# What a Small Binder Needs at a Hydrophobic Site: A Residue-by-Residue Study

## The target and its site

The target is an SRPBCC family protein from the Streptomyces aurantiacus group, and the chain shown may be one domain of it. Proteins of this family typically fold around a hydrophobic cavity that can hold a ligand.

Target sequence: MRVDQVFPHPPAKVWRALTEPRLLVQWQMQGAEAFRLEVLAFEPQRMPSLRWTDADPANSADWTVTWKVEQEGRGTRLFLVHEGFDPDDPAQLMARSIMDGGWRTHVMRALGHTMERI

The site is mostly greasy. Its helices offer the target's Met94, Ala95, Ile98, Met99, Trp103 and Val107, and its strands add Phe35 and Trp63. Two glycines, Gly101 and Gly102, sit in the same helical region. Acidic residues, Asp54, Asp62 and Asp89, lie among these nonpolar groups.

The binder is a 64-residue minibinder.

Starting binder sequence: MSRRRFEIIAKFLFWDLEGVGVDEEEIDRLLSKLYQYIDEDDEPGVRRELEEAFRILDPARARQ

The predicted pose of the binder on its target:
Amino acid sequence: MRVDQVFPHPPAKVWRALTEPRLLVQWQMQGAEAFRLEVLAFEPQRMPSLRWTDADPANSADWTVTWKVEQEGRGTRLFLVHEGFDPDDPAQLMARSIMDGGWRTHVMRALGHTMERI
Amino acid sequence: MSRRRFEIIAKFLFWDLEGVGVDEEEIDRLLSKLYQYIDEDDEPGVRRELEEAFRILDPARARQ
Repeated sequence: MRVDQVFPHPPAKVWRALTEPRLLVQWQMQGAEAFRLEVLAFEPQRMPSLRWTDADPANSADWTVTWKVEQEGRGTRLFLVHEGFDPDDPAQLMARSIMDGGWRTHVMRALGHTMERI
Repeated sequence: MSRRRFEIIAKFLFWDLEGVGVDEEEIDRLLSKLYQYIDEDDEPGVRRELEEAFRILDPARARQ
């Protein structure tokens, strides 16, 4: 599933909110260290992307969350891709819908509030 | 689907239900059963509770 959100903050500020531990704990769910951050190669537009993987090695291949930070005007368009849902399992399709709702509403709102305090 | 993933889904479900205005006490009652099944490794029980909670989130109601 895919989500994007525009923020009135420069890309560097969004990057800080996504990568600095003290900022992560302000907008992530409890247990921030439950996901590992992995910096992927820079995108063609020079903005890096992140991969969040489950901290439990037994689960890491099942679910991934990938962030991409792109400049849009004076602000940022933040993309999120959450993968690992089996499309042939109705329960996992339901889980995908639940996760999509939480990403679009709660998490993006909390991330915006965190950035307003920087 | 692993226990860890079910726990994450339950947290997002709390936020989703809160977001559509379900009373926090009712959310807590629904999630208590879900966490109980998670603790018991009762995957069919987890699936049933997620399905019931998802029906509360039904897109048609959210469209109103």

Its first helix supplies most of the contacts, with Ile8, Ile9, Phe12 and Trp15 meeting the nonpolar surface. Its third helix adds Arg47, Leu50, Glu51 and Phe54. Structures and binding outcomes alike are computed here; none is measured in an experiment.

Each mutant below carries one replacement, made in the best design so far. Before reading on, try to guess each outcome from the chemistry.

## 1. p.Asp16Leu

The binder's Asp16 sits in helix 1. It packs against the target's Ile98 and Gly101 and hydrogen-bonds to the backbone of Gly102. The replacement swaps a charged side chain for a nonpolar one of similar size.

So, the p.Asp16Leu mutant versus the best design so far: the mutant is predicted to bind far more weakly, and the starting design stays in place.

The model does not settle on a reliable placement for this mutant, so its new contacts cannot be read. A likely reason for the drop is that leucine cannot form the hydrogen bond to Gly102.

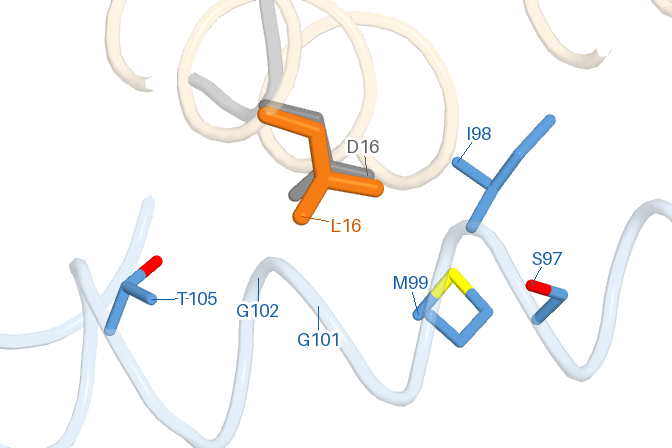
Close-up of p.Asp16Leu near the target's Ile98, Gly101 and Gly102, with the old side chain in gray, the new one in orange and the target's residues in blue. Each close-up shows one of several predicted models, with close polar atoms joined by dashes; only those that persist from model to model count as bonds in the text.

## 2. p.Lys11Leu

Lys11, also in the binder's helix 1, makes only marginal contact with the target's Gln30. The replacement removes a positive charge and puts a nonpolar side chain in its place.

Here's the takeaway for p.Lys11Leu: predicted binding improves, and this mutant becomes the best design so far.

Leu11 has no lasting contact with the target in this model, and the binder's Asp16 even loses its packing on Ile98. The contacts therefore do not explain the gain.

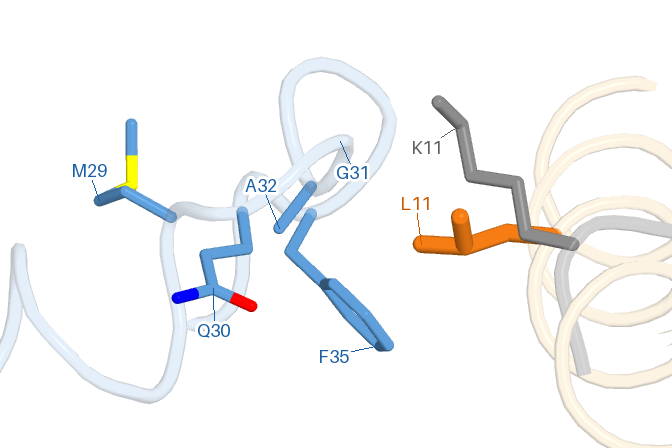
Close-up of p.Lys11Leu, with the target's Met29, Gln30 and Phe35 among the residues drawn.

## 3. p.Ile8Ser

Ile8 lies in helix 1 of the binder, where it packs against three large target residues, Phe35, Trp63 and Met99. Serine is smaller and polar.

If the binder takes on p.Ile8Ser, its engagement with the target will likely be severely impaired, so the Leu11 design remains the best.

Ser8 keeps only Phe35 and loses Trp63 and Met99. The probable cause is the loss of nonpolar bulk in a greasy part of the site.

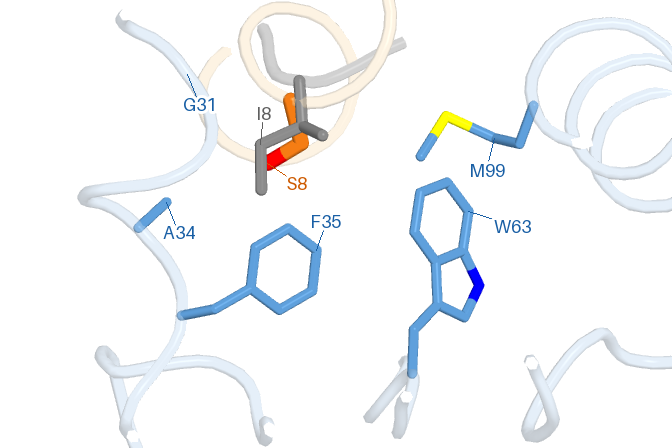
Close-up of p.Ile8Ser, showing the target's Phe35, Trp63 and Met99.

## 4. p.Ile8Met

The same binder position now receives methionine. Ile8 still starts from its packing on the target's Phe35, Trp63 and Met99, but this time the newcomer is nonpolar too, and longer and more flexible.

One would expect the p.Ile8Met mutant, compared with the best design so far, to bind the target about as tightly. The replacement is not carried forward.

Met8 keeps all three contacts and adds the target's Met29. The extra contact brings no clear predicted benefit; preserved nonpolar packing probably accounts for the near tie.

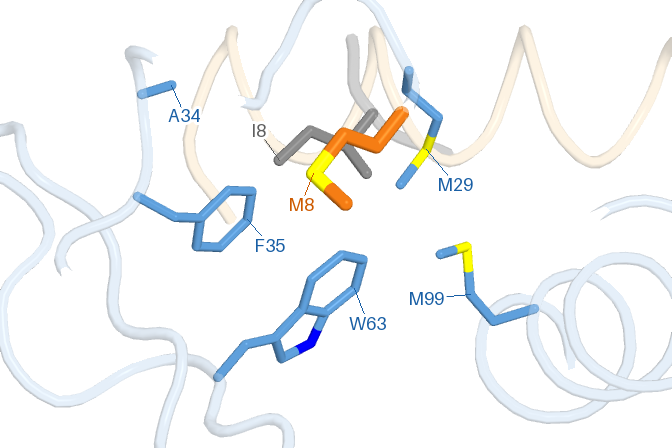
Close-up of p.Ile8Met, with the target's Met29, Phe35, Trp63 and Met99 drawn.

## 5. p.Phe12Val

Phe12 is a central residue of the binder's helix 1. Its ring packs against the target's Met99, Gly102, Trp103 and Val107. Valine is also nonpolar, but much smaller and not aromatic.

So, the p.Phe12Val mutant versus the best design so far: the mutant is predicted to bind far more weakly, and the best design is unchanged.

No trustworthy arrangement emerges for the mutant, so nothing can be said about what Val12 touches. The likely problem is size: valine cannot fill the space of a phenyl ring.

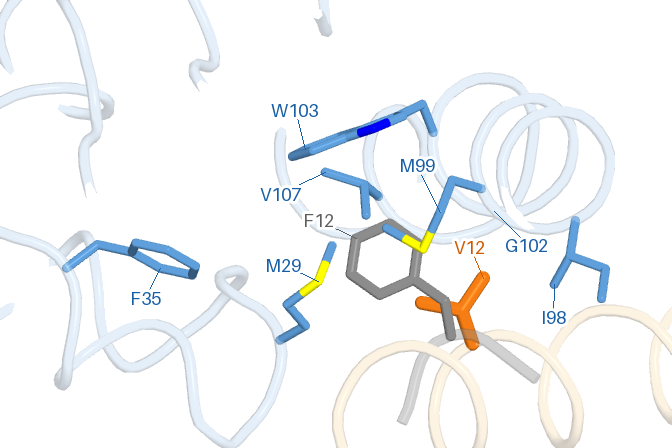
Close-up of p.Phe12Val beside the target's Met99, Gly102, Trp103 and Val107.

## 6. p.Asp16Leu, with Leu11 present

The replacement from the first mutant returns, now in the Leu11 design. Here the binder's Asp16 packs on the target's Gly101 and hydrogen-bonds to the backbone of Gly102.

Here's the takeaway for p.Asp16Leu in this setting: predicted binding deteriorates sharply, and the Leu11 design is kept.

This time the contacts can be read. Leu16 packs on Ile98, Gly101 and Gly102, so it gains nonpolar contact but gives up the hydrogen bond. Elsewhere, the salt bridge between the binder's Arg47 and the target's Asp89 disappears. Losing these polar interactions probably costs more than the added packing returns.

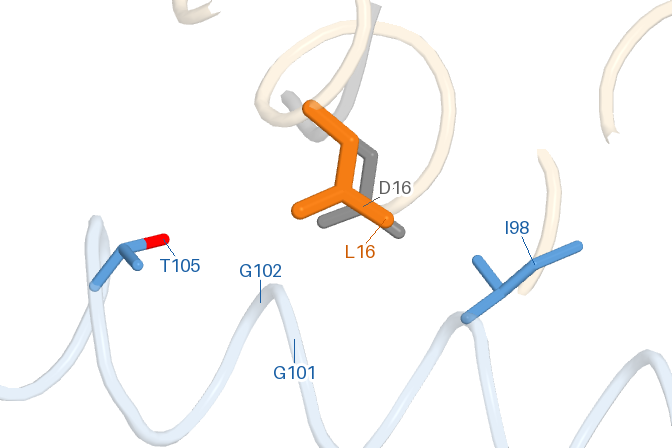
Close-up of p.Asp16Leu in the Leu11 design, showing the target's Ile98, Gly101 and Gly102.

## 7. p.Arg5Met

Arg5 sits near the start of the binder's helix 1 and packs against the target's Trp63. Methionine is also long, but it has no charge.

If the binder takes on p.Arg5Met, its engagement with the target will likely be greatly impaired, and the best design so far stands.

Yet the mutant gains contacts. Met5 packs on Ala61 and Trp63, while the binder's Ser2 now packs on Asn59 and its Asp16 on Ile98. Counting neighbors would mislead here. The missing positive charge, in a region that includes the target's Asp62, is a plausible reason.

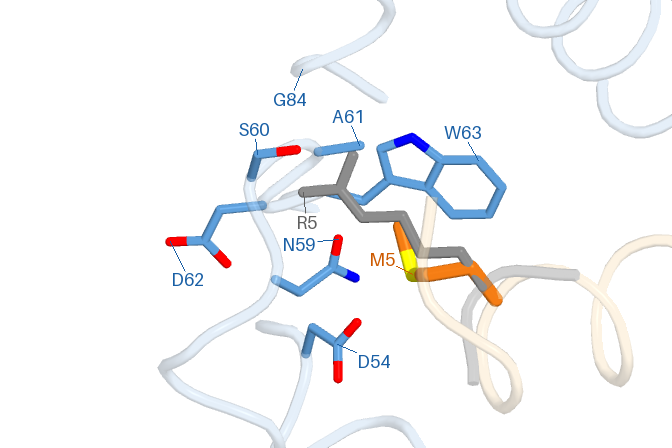
Close-up of p.Arg5Met, with the target's Ala61, Asp62 and Trp63 among the residues drawn.

## 8. p.Leu57Asn

Leu57 belongs to the binder's helix 3 and sits at the fringe of the interface, with only a slight brush against the target's Ile98. Asparagine is close in size but polar.

One would expect the p.Leu57Asn mutant, compared with the best design so far, to bind the target far more weakly. The best design does not change.

Asn57 has no lasting contact with the target. So small a lost contact does not explain so large a predicted drop, and the cause stays open.

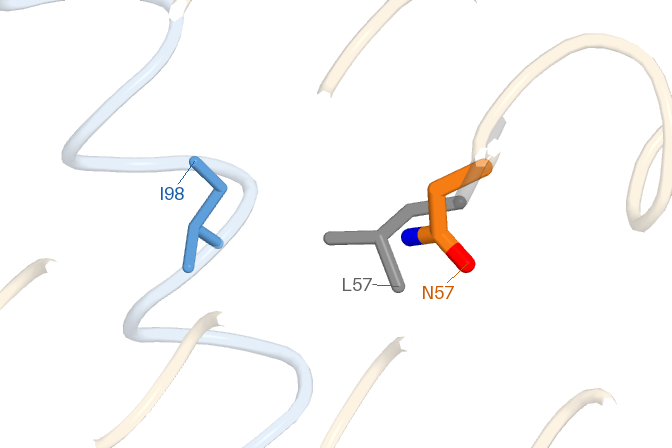
Close-up of p.Leu57Asn, with the target's Ile98 drawn.

## 9. p.Ile8Phe

Position 8 of the binder is tried again, this time with an aromatic ring. Ile8 packs on the target's Phe35, Trp63 and Met99, and phenylalanine is nonpolar but bulkier.

So, the p.Ile8Phe mutant versus the best design so far: the mutant is predicted to bind far more weakly, and Ile8 stays.

Phe8 packs on Gly31, Phe35 and Trp63 but loses Met99. The binder's Asp16 gains packing on Ile98, which does not rescue the mutant. The ring may simply be too bulky for this spot.

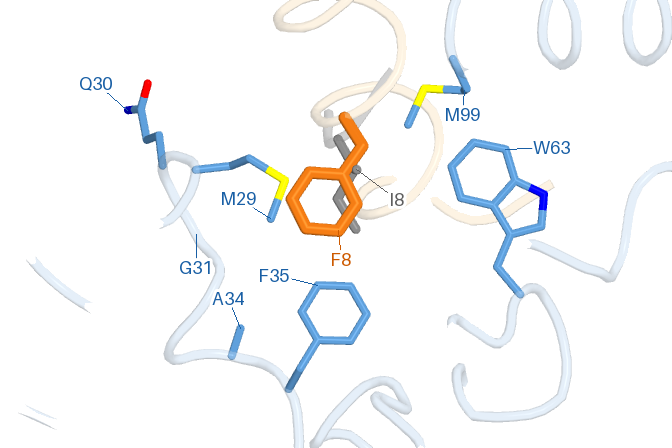
Close-up of p.Ile8Phe, with the target's Gly31, Phe35, Trp63 and Met99 among the residues drawn.

## 10. p.Ile9Ala

Next to Ile8 in the binder's helix 1, Ile9 packs against the target's Trp63, Ala95 and Ile98. Alanine stays nonpolar but cuts the side chain down to a single methyl group.

Here's the takeaway for p.Ile9Ala: predicted binding deteriorates sharply, and the best design so far is retained.

The modelled complex is too uncertain to show where Ala9 ends up. Lost nonpolar bulk is the likely reason.

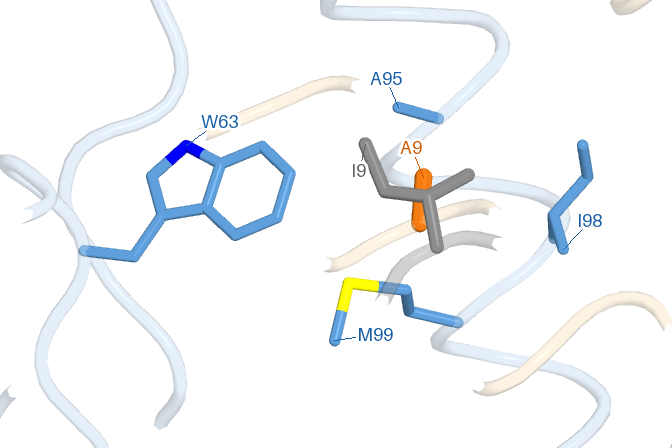
Close-up of p.Ile9Ala, showing the target's Trp63, Ala95 and Ile98.

## 11. p.Phe12Leu

Phe12 of the binder, packed on the target's Met99, Gly102, Trp103 and Val107, is now replaced by leucine. Leucine is larger than the valine tried earlier, but it still has no ring.

If the binder takes on p.Phe12Leu, its engagement with the target will likely be severely impaired, so Phe12 is kept.

Again the model offers no dependable placement, and the new contacts are unknown. The result fits a need for the aromatic ring, or for its full size.

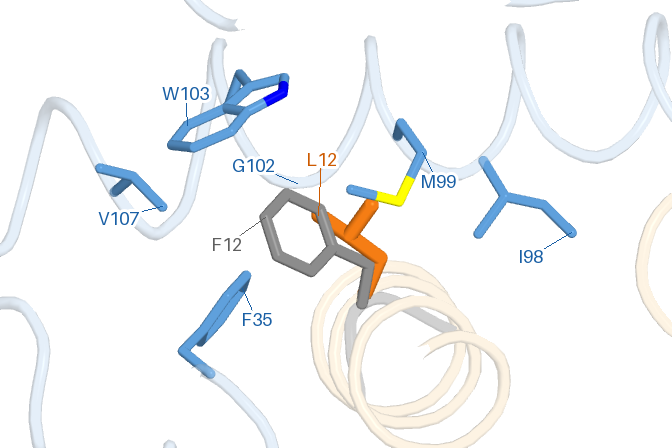
Close-up of p.Phe12Leu near the target's Met99, Gly102, Trp103 and Val107.

## 12. p.Arg47Thr

Arg47, in the binder's helix 3, forms a salt bridge with the target's Asp89 and packs on Ala91. Threonine is shorter and uncharged.

One would expect the p.Arg47Thr mutant, compared with the best design so far, to bind the target more weakly. The best design remains as it was.

Thr47 makes only faint contact with Ala91 and Met94. The binder's Leu50 gains packing on those same two residues, while its Phe54 loses Met94. The lost salt bridge is the most likely reason for the decline.

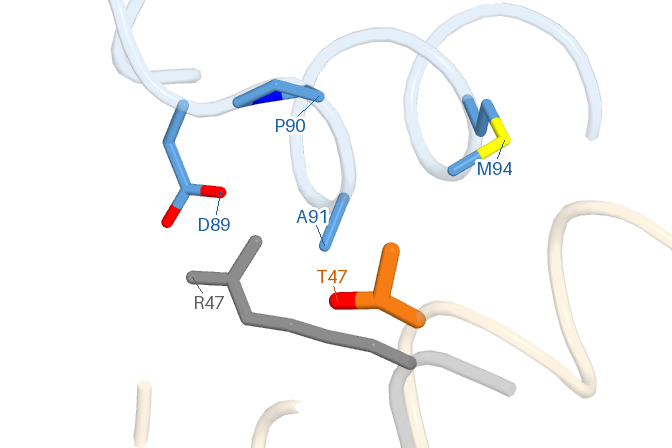
Close-up of p.Arg47Thr, with the target's Asp89, Ala91 and Met94 among the residues drawn.

## 13. p.Leu11Phe

Leu11, brought in by the second mutant, has no lasting contact with the target in the current model. The replacement gives this helix 1 position a larger, aromatic side chain.

So, the p.Leu11Phe mutant versus the best design so far: the mutant is predicted to bind far more weakly, and Leu11 stays.

Phe11 does reach the target, packing on Gln30. The added contact does not help, and the contacts do not show why the loss is so large.

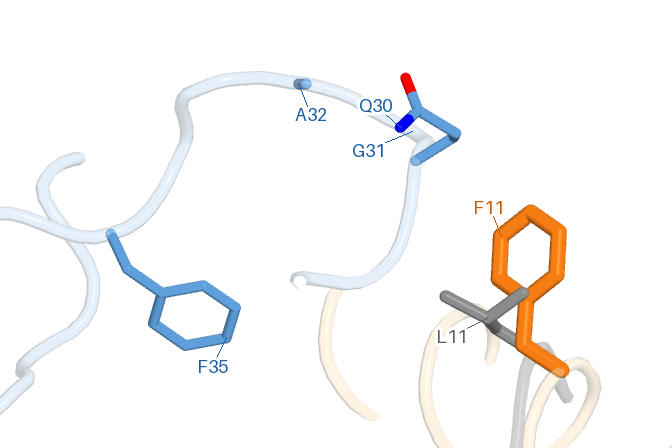
Close-up of p.Leu11Phe, with the target's Gln30 and Phe35 among the residues drawn.

## 14. p.Val46Ser

Val46 sits in the binder's helix 3, beside Arg47, and has no lasting contact with the target. Serine is slightly smaller and polar.

Here's the takeaway for p.Val46Ser: predicted binding improves, and the design with Leu11 and Ser46 becomes the best so far.

Ser46 does not touch the target either. The changes appear elsewhere in the binder: Met1 packs on Ala91, and Leu50 and Phe54 both pack on Ile98. The effect therefore looks indirect, though the contacts do not show how the replacement produces it.

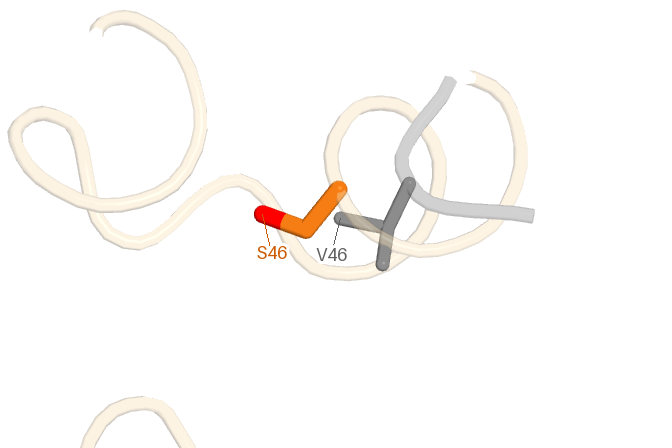
Close-up of p.Val46Ser, where no target residue is close enough to be drawn.

## 15. p.Ile8Ser, with Ser46 present

Serine returns to position 8, now in the updated design. The binder's Ile8 still packs on the target's Phe35, Trp63 and Met99.

If the binder takes on p.Ile8Ser here, its engagement with the target will likely be severely impaired, and the best design so far is unchanged.

This time the mutant's position on the target is unclear, so even the Phe35 contact seen earlier cannot be confirmed. The likely reason is the same: too little nonpolar bulk.

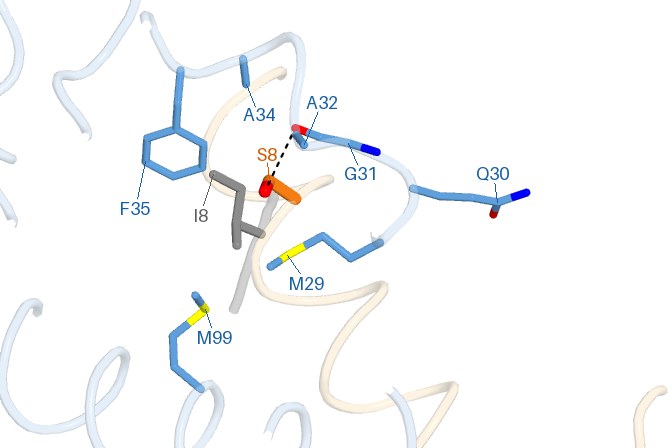
Close-up of p.Ile8Ser in the Leu11 and Ser46 design, with the target's Phe35 and Met99 among the residues drawn.

## 16. p.Ile9Ala, with Ser46 present

Alanine is likewise retested at position 9, where the binder's Ile9 packs on the target's Trp63, Ala95 and Ile98.

One would expect the p.Ile9Ala mutant, compared with the best design so far, to bind the target far more weakly. Ile9 is retained.

The model again fails to place the mutant with confidence. Both tests of alanine agree, which supports the inference that this position needs more nonpolar bulk.

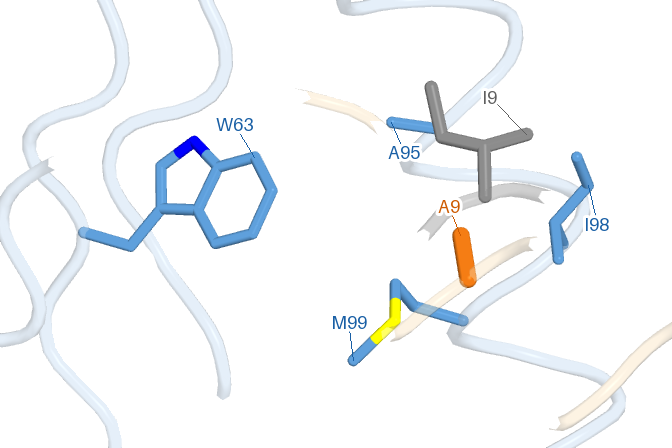
Close-up of p.Ile9Ala in the Leu11 and Ser46 design, showing the target's Trp63, Ala95 and Ile98.

## 17. p.Asp16Leu, with Ser46 present

Leucine meets position 16 in a third background. The binder's Asp16 packs on the target's Gly101 and hydrogen-bonds to the backbone of Gly102.

So, the p.Asp16Leu mutant versus the best design so far: the mutant is predicted to bind far more weakly, and Asp16 stays.

Its contacts cannot be read with any confidence. The lost hydrogen bond remains the simplest explanation across all three backgrounds.

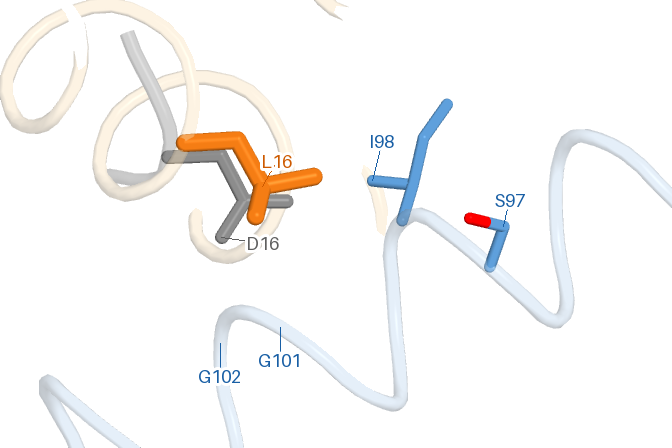
Close-up of p.Asp16Leu in the Leu11 and Ser46 design, with the target's Ile98, Gly101 and Gly102 among the residues drawn.

## 18. p.Phe12Met

In the updated design, the binder's Phe12 packs on the target's Met29, Met99, Gly102, Trp103 and Val107. Methionine is long, flexible and nonpolar, but not aromatic.

Here's the takeaway for p.Phe12Met: predicted binding deteriorates sharply, and the best design keeps Phe12.

Met12 holds every one of those contacts except Met29. Nearby, the binder's Asp16 gains Ile98 while its Trp15 loses Val107. Since most of the packing survives, the missing ring is a reasonable, though unproven, explanation.

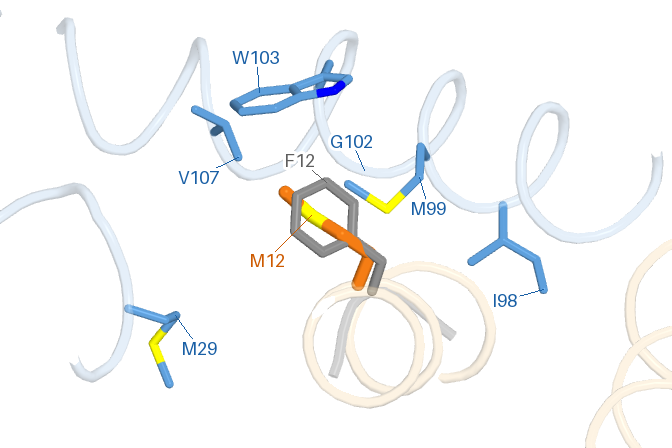
Close-up of p.Phe12Met, with the target's Met29, Met99, Trp103 and Val107 among the residues drawn.

## The best design overall

The best design carries p.Lys11Leu + p.Val46Ser, and its predicted binding is far better than that of the starting design.

Final binder sequence: MSRRRFEIIALFLFWDLEGVGVDEEEIDRLLSKLYQYIDEDDEPGSRRELEEAFRILDPARARQ

In its confidently modelled interface, Leu11 now packs on the target's Met29 and Gln30. Arg4 forms a salt bridge with Asp54, Arg5 hydrogen-bonds to the backbone of Asp62 and Gly84, and Arg61 hydrogen-bonds to Ser97.

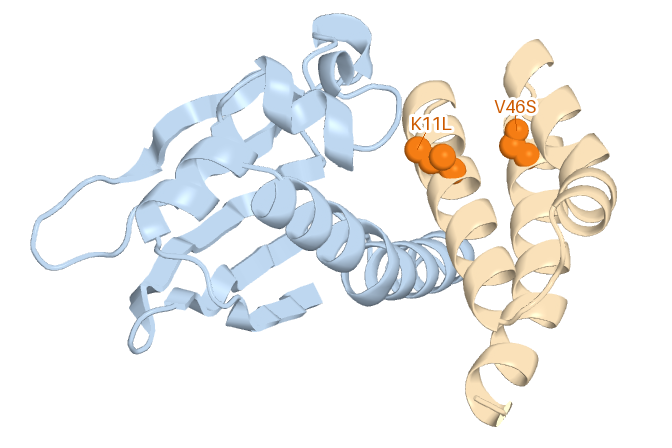
The whole final complex, with the target in pale blue, the binder in pale orange and the side chains that differ from the start as orange spheres.

## What this target wants from a binder

The predictions favor a nonpolar core on the binder's helix 1. Position 8 suits a medium-sized, flexible or branched aliphatic side chain: isoleucine and methionine are nearly equal, while serine and phenylalanine both fare far worse. Position 9 favors isoleucine over alanine. Position 12 favors phenylalanine, since valine, leucine and methionine all fall far short.

Around that core, polar groups matter. Asp16 should keep its hydrogen bond to Gly102, because leucine fails in every background tried. Arg47 is favored for its salt bridge with Asp89, and Arg5 for a positive charge that methionine lacks.

Some preferences are clear only as outcomes. Leucine is favored over both lysine and phenylalanine at position 11, serine over valine at position 46, and leucine over asparagine at position 57, but the contacts do not explain why. Trp15, Leu50 and Phe54 also pack on the target, yet no replacement tests them.

What the predictions advise against is trimming the nonpolar core, trading a well-placed charge for grease, or adding bulk just to gain a contact. Several mutants gain contacts and are still predicted to bind far more weakly.